Engineer: The target is a Bro-N domain-containing protein: MEGQITKAFESTSIRTAWNEEEEEWYFSVVDVVGVLTESIDYQTARNYWKVLKARLKSEGFEPVTNCNQLKMKSADGKMRLTDVANTEQLLRIIQSVPSKKAEPFKMWLAQVGRERIENIAGNQKETSEKN

The starting antibody Fv, numbered sequentially along each chain, is: VH: EVQLVQSGAEVKKPGSSVKVSCKASGGTFSLYTYSWVRQAPGQGLEWMGAILPLLDKANYAQKFQGRVTITADESTSTAYMELSSLRSEDTAVYYCARLDFFSQSLDYWGQGTLVTVSS VL: NFMLTQPHSVSESPGKTVTISCTRSSGSIGSSYVQWYQQRPGSAPTTVIYEDSKRPSGVPDRFSGSIDSSSNSASLTISGLKTEDEADYYCQSGSLAQQILVFGGGTKLTVL

Co-folded model of the target and the binder:
């Protein structure tokens, strides 16, 4: 998977990817859920997301649960289809996860988005100055 | 509106097994975790384990590992707890309770099932 | 694993305020939510507080929950105490995501 980057939240890695066409970060939903729920392992986080997704579907929030999928590198080195979500989708998903880490995570999410936006703006400015 | 109805009281001999049922109504059975909690006479609440029917996955408290089996039947919206090798100290009221997987709150409780273990 | 310690009993007069403590033995009280249950004699428990401080529908606002990180404890506070509040109260914490659920030992509230 080209463009996969791991970002840290409170020392826990979250797999991310930059989508150049949409100019948006996409985040592994299972990684985010695992952090918010403090899941003991990856399988527990996957199970949490499966249940949360089913609950959101049953409540009529299917657009939030119809995440894009990207092949991302798993801990064993294999590339697997992984549910990913952009910032807007994550904020809606987070509202459904009772977690004391939700507010710190929202702040982290805003910082990750600002870092990429600032780098894009800086690259455009640098390109203009060379021209 | 949500109700958990348990099977009736049982009297058992030491060394036998008991299987208590818990029928859920008023919700989507598969989306919640069904916990079993017991209370010996004059004692506090003790978590035994739980099952999440959506995943067909049970978790057990270490104290009961190997003696308890928790199952669910989605077609009847019923959870079961079976405790084997009964001893007199297993005399208790056994509750099923619906655990919200996300909040970890036991938001609805069954009426309790008294299991008496005596010779 | 951790334990949750509650006083064995508390008592107070009608109209007054009582606070029941729930102290966590290891790890932070803030690492998972705390629930509180009320159990009257001969009845199943019922939830009076969940997610540290939230009340289910039908629970009066004189029931409140709080967390004190410095003492590593949770508290249930009942103001305007009524005789019908006489019951056993249990705190509960942990999560299945952490593969642990724990009840406190229980507190008998007597309303004199």
């Amino acid at each position: 998977m080209e463009g996969q980057i791991t970002k840290a939240f409170e020392s826990t890695s979250i797999r991310t990817a930059w989508n150049e066409e949409e100019e948006e970060w996409y985040f592994s939903v299972v990684d985010v859920v695992g952090v918010l729920t403090e899941s003991i392992d990856y399988q527990t986080a996957r199970n949490y997301w499966k249940v949360l997704k089913a609950r959101l579907k049953s409540e009529g929030f299917e657009p939030v649960t119809n995440c894009n999928q990207l092949k991302m590198k798993s801990a064993d080195g294999k590339m697997r289809l992984t549910d990913v979500a952009n910032t807007e989708q994550l904020l809606r998903i987070i509202q459904s996860v009772p977690s004391k880490k939700a507010e710190p995570f929202k702040m982290w999410l805003a910082q990750v988005g600002r870092e990429r936006i600032e780098n894009i703006a800086g690259n455009q400015k640098e390109t203009s100055e060379k021209n | 509106e949500v109700q958990l109805v348990q099977s009736g009281a049982e009297v058992k001999k030491p060394g036998s097994s008991v299987k208590v049922s818990c029928k859920a109504s008023g919700g989507t059975f598969s989306l919640y975790t069904y916990s079993w909690v017991r209370q010996a006479p004059g004692q506090g609440l003790e978590w035994m384990g739980a099952i999440l029917p959506l995943l067909d996955k049970a978790n057990y408290a270490q104290k009961f590992q190997g003696r308890v089996t928790i199952t669910a039947d989605e077609s009847t919206s019923t959870a079961y707890m079976e405790l084997s090798s009964l001893r007199s100290e297993d005399t208790a009221v056994y509750y099923c309770a619906r655990l919200d997987f996300f909040s970890q709150s036991l938001d609805y409780w069954g009426q309790g099932t008294l299991v008496t273990v005596s010779s | 694993n951790f334990m949750l310690t509650q006083p064995h009993s508390v008592s107070e007069s009608p109209g007054k305020t009582v606070t029941i403590s729930c102290t966590r033995s290891s790890g932070s009280i803030g690492s998972s939510y705390v629930q509180w249950y009320q159990q009257r004699p001969g009845s199943a428990p019922t939830t009076v507080i969940y997610e540290d401080s939230k009340r289910p529908s039908g629970v009066p606002d004189r029931f409140s929950g709080s967390i004190d990180s410095s003492s590593n404890s949770a508290s249930l506070t009942i103001s305007g105490l009524k005789t019908e509040d006489e019951a056993d109260y249990y705190c509960q914490s942990g999560s299945l995501a952490q593969q642990i659920l724990v009840f406190g030992g229980g507190t008998k509230l007597t309303v004199l």

Analyst: All structures and effects on binding here are computed predictions rather than laboratory measurements.

Engineer: True or false: heavy Lys57Asp with heavy Phe102Val strengthens binding.

Analyst: False; predicted binding weakens, so the start remains our reference, the best design so far. Heavy Phe102 in CDR-H3 rests against target Leu52, Arg55 and Pro98, while heavy Lys57 in CDR-H2 only grazes target Asn47. The variant cannot be placed reliably. Valine may be too small to replace the ring, but neither swap is tested alone.

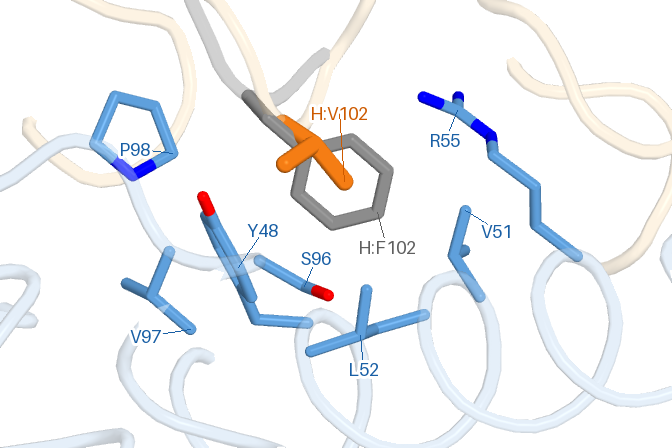
Heavy Phe102Val, with the old side chain gray, the new one orange and target residues, including Leu52, Arg55 and Pro98, blue. Only one of the repeated predictions is pictured each time, with dashes for its possible hydrogen bonds; the text follows the consensus of the predictions, so the two can differ.

Engineer: Is binding preserved with heavy Tyr32Thr, light Ser31His and light Tyr33Glu?

Analyst: No, it's predicted to fall. In the reference, heavy Tyr32 lies against target Arg55, and light Ser31 skims target Glu38. Light Tyr33 covers the target's Pro98–Lys100 loop and hydrogen-bonds to its Ser99 backbone. The new pose is uncertain, but removing two aromatic rings plausibly costs packing.

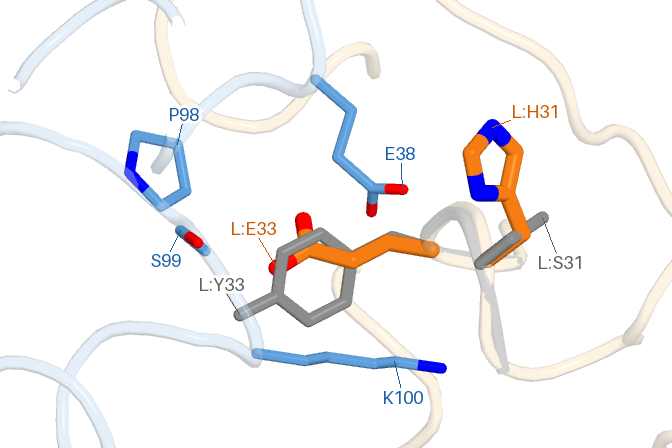
Light Tyr33Glu and Ser31His, overlaid on the reference pose, near target Glu38, Pro98, Ser99 and Lys100.

Engineer: Gain, loss or no change from heavy Leu55Gln with heavy Phe102Val?

Analyst: A predicted loss. Heavy Leu55 in CDR-H2 sits against Asn47, Lys50 and Val51 on a target helix, where polar glutamine may fit less well. No dependable pose emerges, and the loss of the heavy Phe102 ring could equally be responsible.

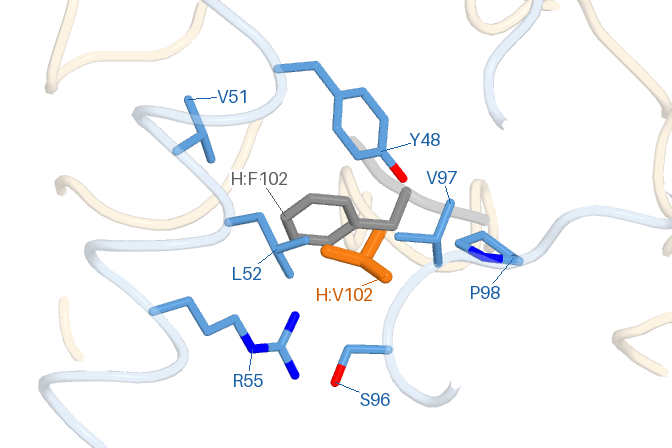
Heavy Phe102Val among target Tyr48, Val51, Leu52, Arg55 and Pro98.

Engineer: Do heavy Leu55Gln, light Asp52Gln and light Gln99Ile make a better binder than the reference?

Analyst: No, a poorer one is predicted. Besides changing heavy Leu55, this trial removes light Asp52's salt bridge to target Lys100 and replaces light Gln99, which leans on target Ile40. Losing the charge pair may matter, though the variant's placement is too doubtful to tell.

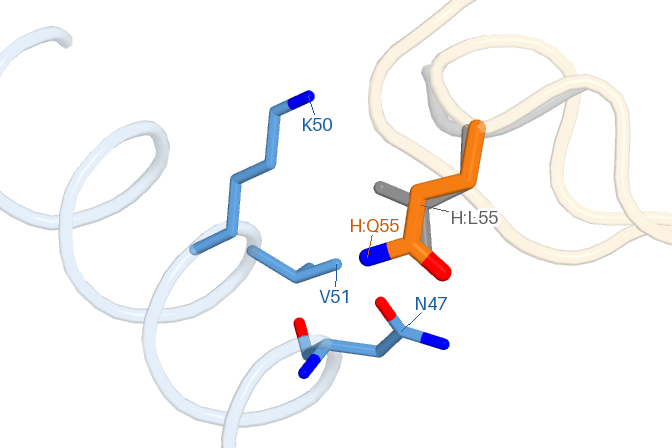
Heavy Leu55Gln, overlaid on the reference pose, beside target Asn47, Lys50 and Val51.

Engineer: True or false: heavy Leu52Thr with heavy Lys57Pro strengthens binding.

Analyst: True, predicted binding improves greatly, and this becomes the reference. Heavy Thr52 only brushes target Val51, where leucine packs, and heavy Pro57 gives up lysine's faint touch on target Asn47. Nearby, heavy Leu54 gains contact with target Lys50. These contacts hardly explain so large a gain; one or both swaps may favorably shape CDR-H2.

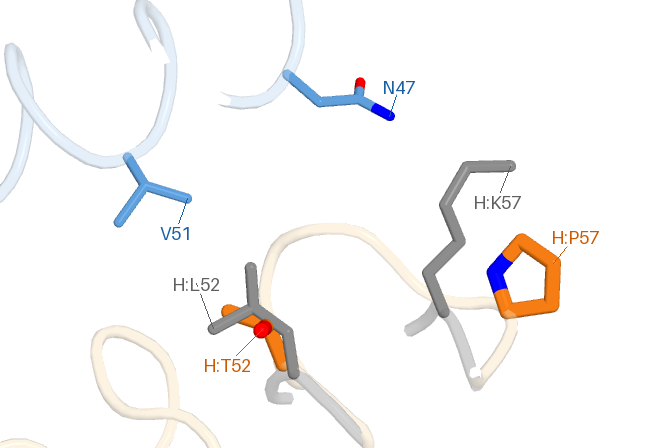
Heavy Leu52Thr and Lys57Pro with target Asn47 and Val51.

Engineer: Is binding preserved with light Ser32Asp and light Ala97His?

Analyst: No, modelled binding is reduced. Light Ser32's backbone hydrogen bond with target Lys100 disappears. In CDR-L3, light Ala97 touches target Thr37 and pairs backbone to backbone with target Ile40. Histidine instead meets target Thr44, which loses its hydrogen bond from light Gln99. The larger side chain may prevent a close backbone approach.

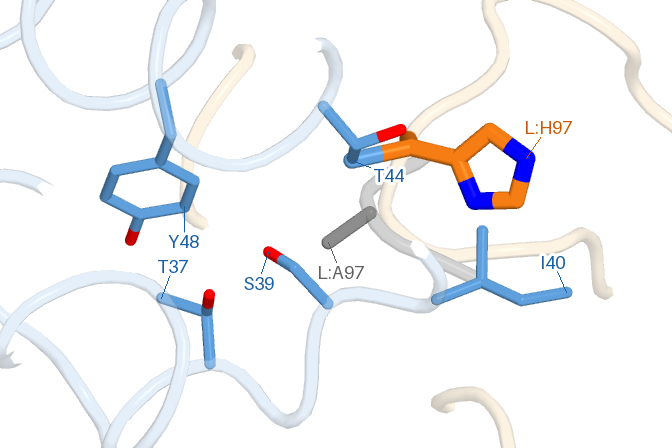
Light Ala97His near target Thr37, Ile40 and Thr44.

Engineer: Gain, loss or no change from heavy Leu31Phe with heavy Phe102Trp?

Analyst: A large predicted loss. In the reference, heavy Leu31 in CDR-H1 contacts target Ala54 and Arg55, while heavy Phe102 nestles among target Tyr48, Val51, Leu52, Arg55 and Pro98. Both swaps add bulk, so crowding is plausible, but there is no trustworthy pose to confirm it.

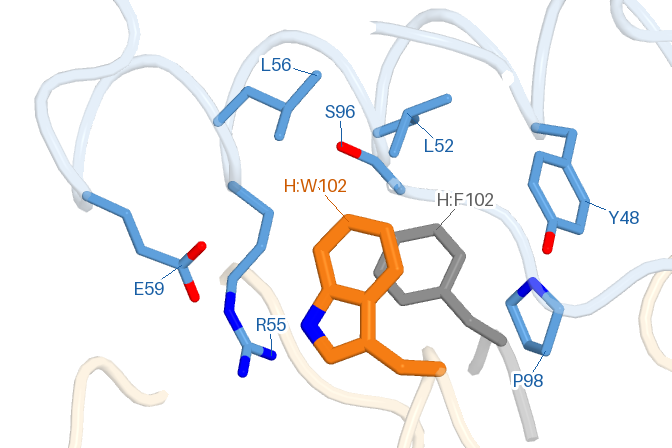
Heavy Phe102Trp among target Tyr48, Leu52, Arg55, Leu56 and Pro98.

Engineer: Is the version with heavy Leu31Ile and heavy Asp100Phe a better binder?

Analyst: No, it's expected to be poorer. Heavy Ile31 keeps target Arg55 but loses target Ala54. Heavy Asp100 in CDR-H3 forms a salt bridge with that arginine, whereas phenylalanine merely lies against it. Packing seems a poor substitute for the charge pair.

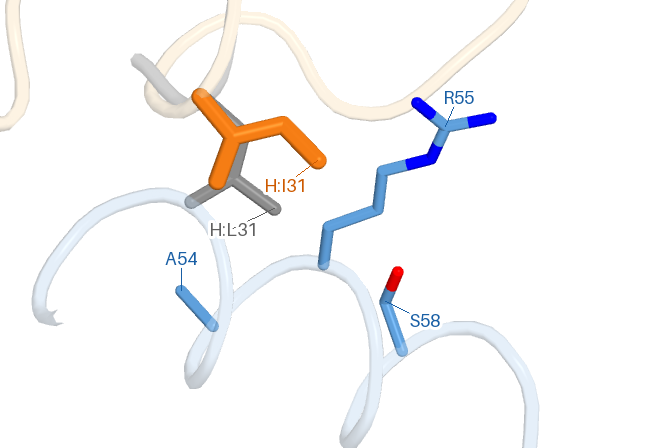
Heavy Leu31Ile beside target Ala54, Arg55 and Ser58.

Engineer: True or false: heavy Asp100Tyr, light Ser31Lys and light Ser32Asp together strengthen binding.

Analyst: False; computed binding gets far weaker. Heavy Tyr100 trades the salt bridge for glancing contact with target Arg55, Ser96 and Pro98. Light Lys31 remains peripheral, and light Asp32 keeps the backbone bond to target Lys100 this time. Hydrogen bonds shift elsewhere, but the missing salt bridge is again a likely contributor.

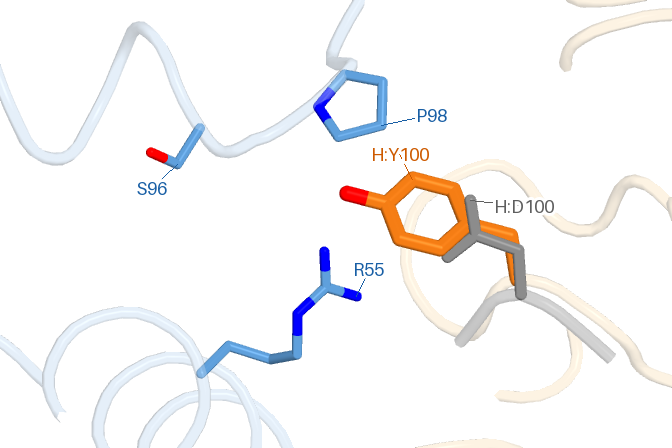
Heavy Asp100Tyr with target Arg55, Ser96 and Pro98.

Engineer: Is binding preserved in the heavy Phe101Leu variant?

Analyst: Preserved and improved in the prediction, making this the new reference. Like the ring it replaces, this CDR-H3 leucine contacts target Tyr48 and Val51. Heavy Phe102 now reaches target Thr37, and light Ala97 gains packing and a backbone hydrogen bond with target Tyr48, although light Gln99 loses its bond to target Thr44. A smaller hydrophobic residue may let its neighbors settle closer.

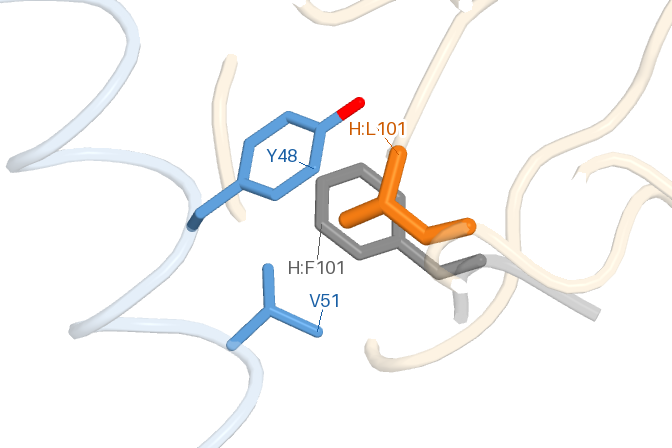
Heavy Phe101Leu beside target Tyr48 and Val51.

Engineer: Gain, loss or no change from light Gly30Asp?

Analyst: Essentially no predicted change, so the reference stays. This CDR-L1 position exchanges a backbone hydrogen bond with target Lys100 for a salt bridge. Elsewhere, heavy Leu101 and light Gln99 gain contacts while heavy Phe102 loses some. Light Asp52 already pairs with that lysine, so another acid may add little.

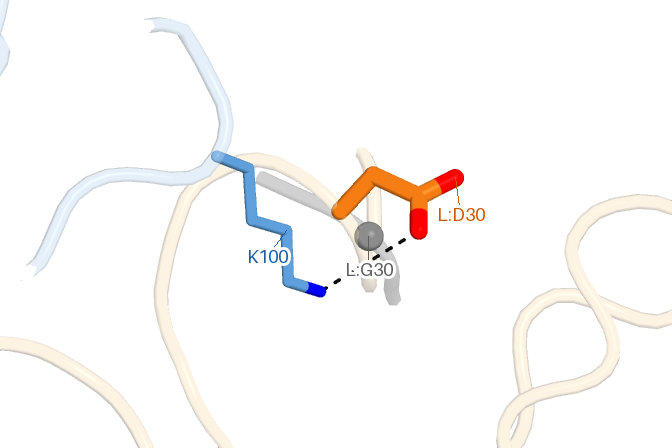
Light Gly30Asp beside target Lys100.

Engineer: Do heavy Phe102Ile and light Ser32Gln make a better binder?

Analyst: No, a poorer one in the model. Light Gln32 retains the backbone bond to target Lys100. Heavy Ile102 keeps target Tyr48, Leu52 and Pro98, adding a backbone bond to that tyrosine, but loses target Thr37, Arg55 and Val97. Light Ala97 also lets go of target Tyr48. Isoleucine probably lacks the ring's reach.

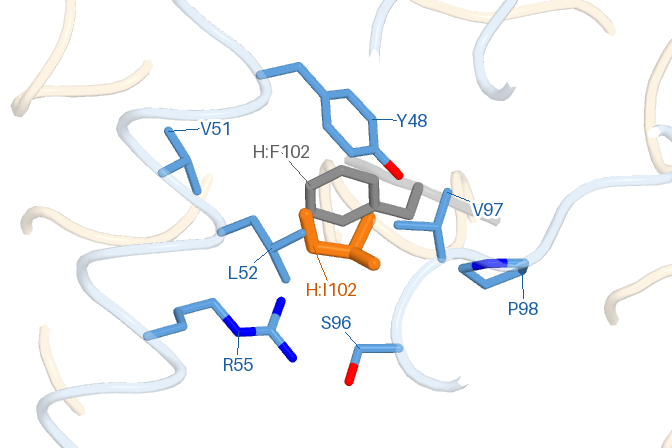
Heavy Phe102Ile among target Tyr48, Leu52, Arg55, Val97 and Pro98.

Engineer: True or false: heavy Leu54Glu, heavy Asp100Glu and light Gln98Ile strengthen binding.

Analyst: False; predicted binding drops sharply. Heavy Glu54 keeps contact with target Lys50 and Val51 and even forms a salt bridge to the lysine. However, heavy Glu100 loses target Arg55, and light Ile98 loses faint contacts with target Glu38 and Ile40. Light Tyr33's bond to target Ser99 also goes. At heavy 100, length may matter as well as charge.

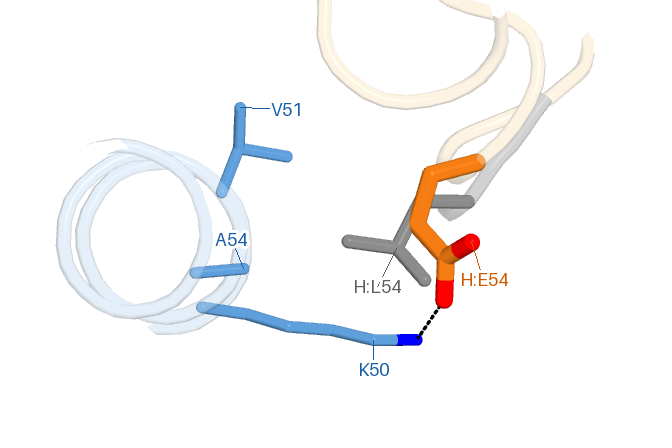
Heavy Leu54Glu beside target Lys50, Val51 and Ala54.

Engineer: Is binding preserved with heavy Leu54Asp alone?

Analyst: No, it's predicted to weaken. Leucine lies across target Lys50 and Val51, while aspartate scarcely reaches the lysine. New contacts from heavy Ser103 and light Gln98 apparently don't compensate. Despite its charge, this patch seems to favor nonpolar contact with the valine and the lysine's hydrocarbon stem.

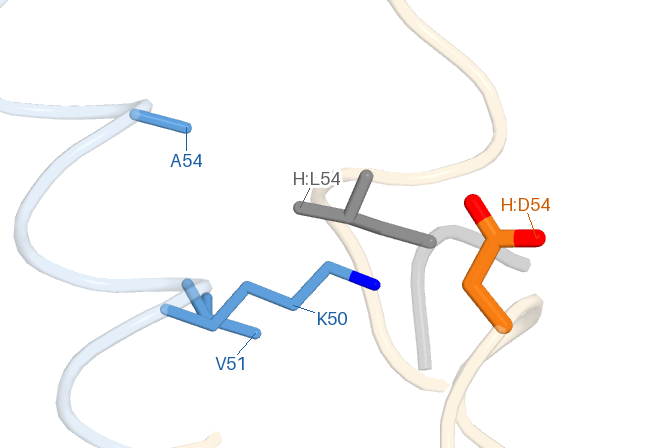
Heavy Leu54Asp beside target Lys50, Val51 and Ala54.

Engineer: Gain, loss or no change from heavy Tyr32Phe, light Ile29Leu and light Glu51Met?

Analyst: A predicted gain, and all three enter the reference. Their partners are unchanged: heavy Phe32 meets target Arg55, light Leu29 grazes target Lys100, and light Met51 rests on target Pro98. CDR-H3 contacts shift, with heavy Leu101 reaching target Leu52 and heavy Gln104 reaching target Pro98. Heavy Phe102 gains target Leu56 while leaving target Thr37, Tyr48 and Pro98. Methionine may suit proline's nonpolar ring better than glutamate does, but no single swap can be credited.

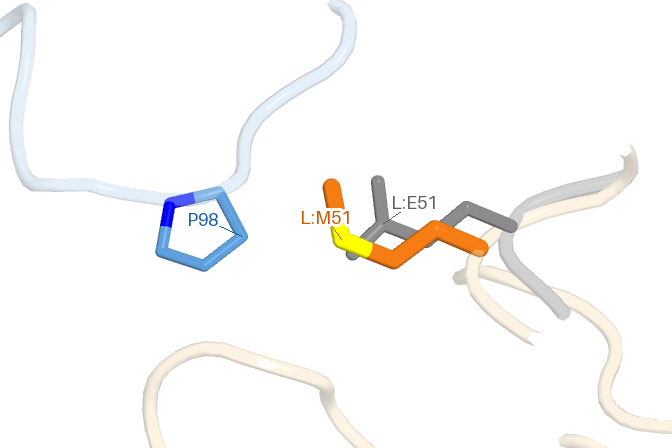
Light Glu51Met beside target Pro98.

Engineer: Is the version with heavy Leu54Met and heavy Leu101Ile a better binder than the reference?

Analyst: No, they're predicted to be on par, so neither swap is kept. Heavy Met54 holds target Lys50 and Val51 and adds target Ala54. Heavy Ile101 retains target Val51 and Leu52 but drops target Tyr48. Similar hydrophobic residues may be tolerated at both sites, or the effects may cancel.

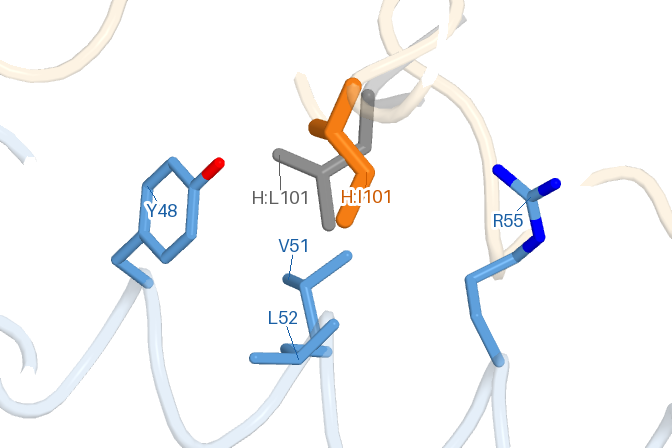
Heavy Leu101Ile near target Tyr48, Val51, Leu52 and Arg55.

Engineer: Which design is best overall?

Analyst: The one carrying heavy Tyr32Phe, Leu52Thr, Lys57Pro and Phe101Leu with light Ile29Leu and Glu51Met. It has a confident pose and is predicted to bind far better than the start: VH: EVQLVQSGAEVKKPGSSVKVSCKASGGTFSLFTYSWVRQAPGQGLEWMGAITPLLDPANYAQKFQGRVTITADESTSTAYMELSSLRSEDTAVYYCARLDLFSQSLDYWGQGTLVTVSS VL: NFMLTQPHSVSESPGKTVTISCTRSSGSLGSSYVQWYQQRPGSAPTTVIYMDSKRPSGVPDRFSGSIDSSSNSASLTISGLKTEDEADYYCQSGSLAQQILVFGGGTKLTVL

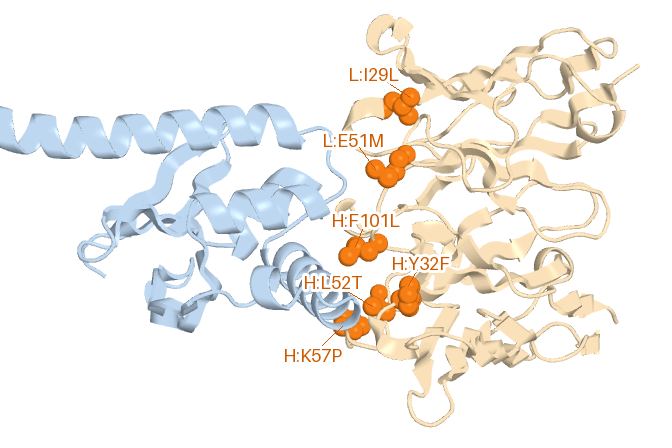
The final complex, with the target pale blue, the binder pale orange and side chains that differ from the start as orange spheres.

Engineer: What does this target want from a binder?

Analyst: The predictions favor medium-sized hydrophobic residues at heavy 54, 55 and 101, along the target helix bearing Val51, with threonine and proline together at heavy 52 and 57. Around target Arg55, they favor heavy Asp100 for the salt bridge and heavy Leu31, Phe32 and Phe102 for packing. The target's Pro98–Lys100 loop is met by an aromatic light Tyr33, a nonpolar light Met51 and an acidic light Asp52, while small light Ala97 pairs with the target Ile40 backbone.

They disfavor an acid at heavy 54. On the evidence of combined swaps only, they also disfavor replacing heavy Asp100, shrinking or enlarging heavy Phe102, making heavy 55 polar, and adding bulk at light 97.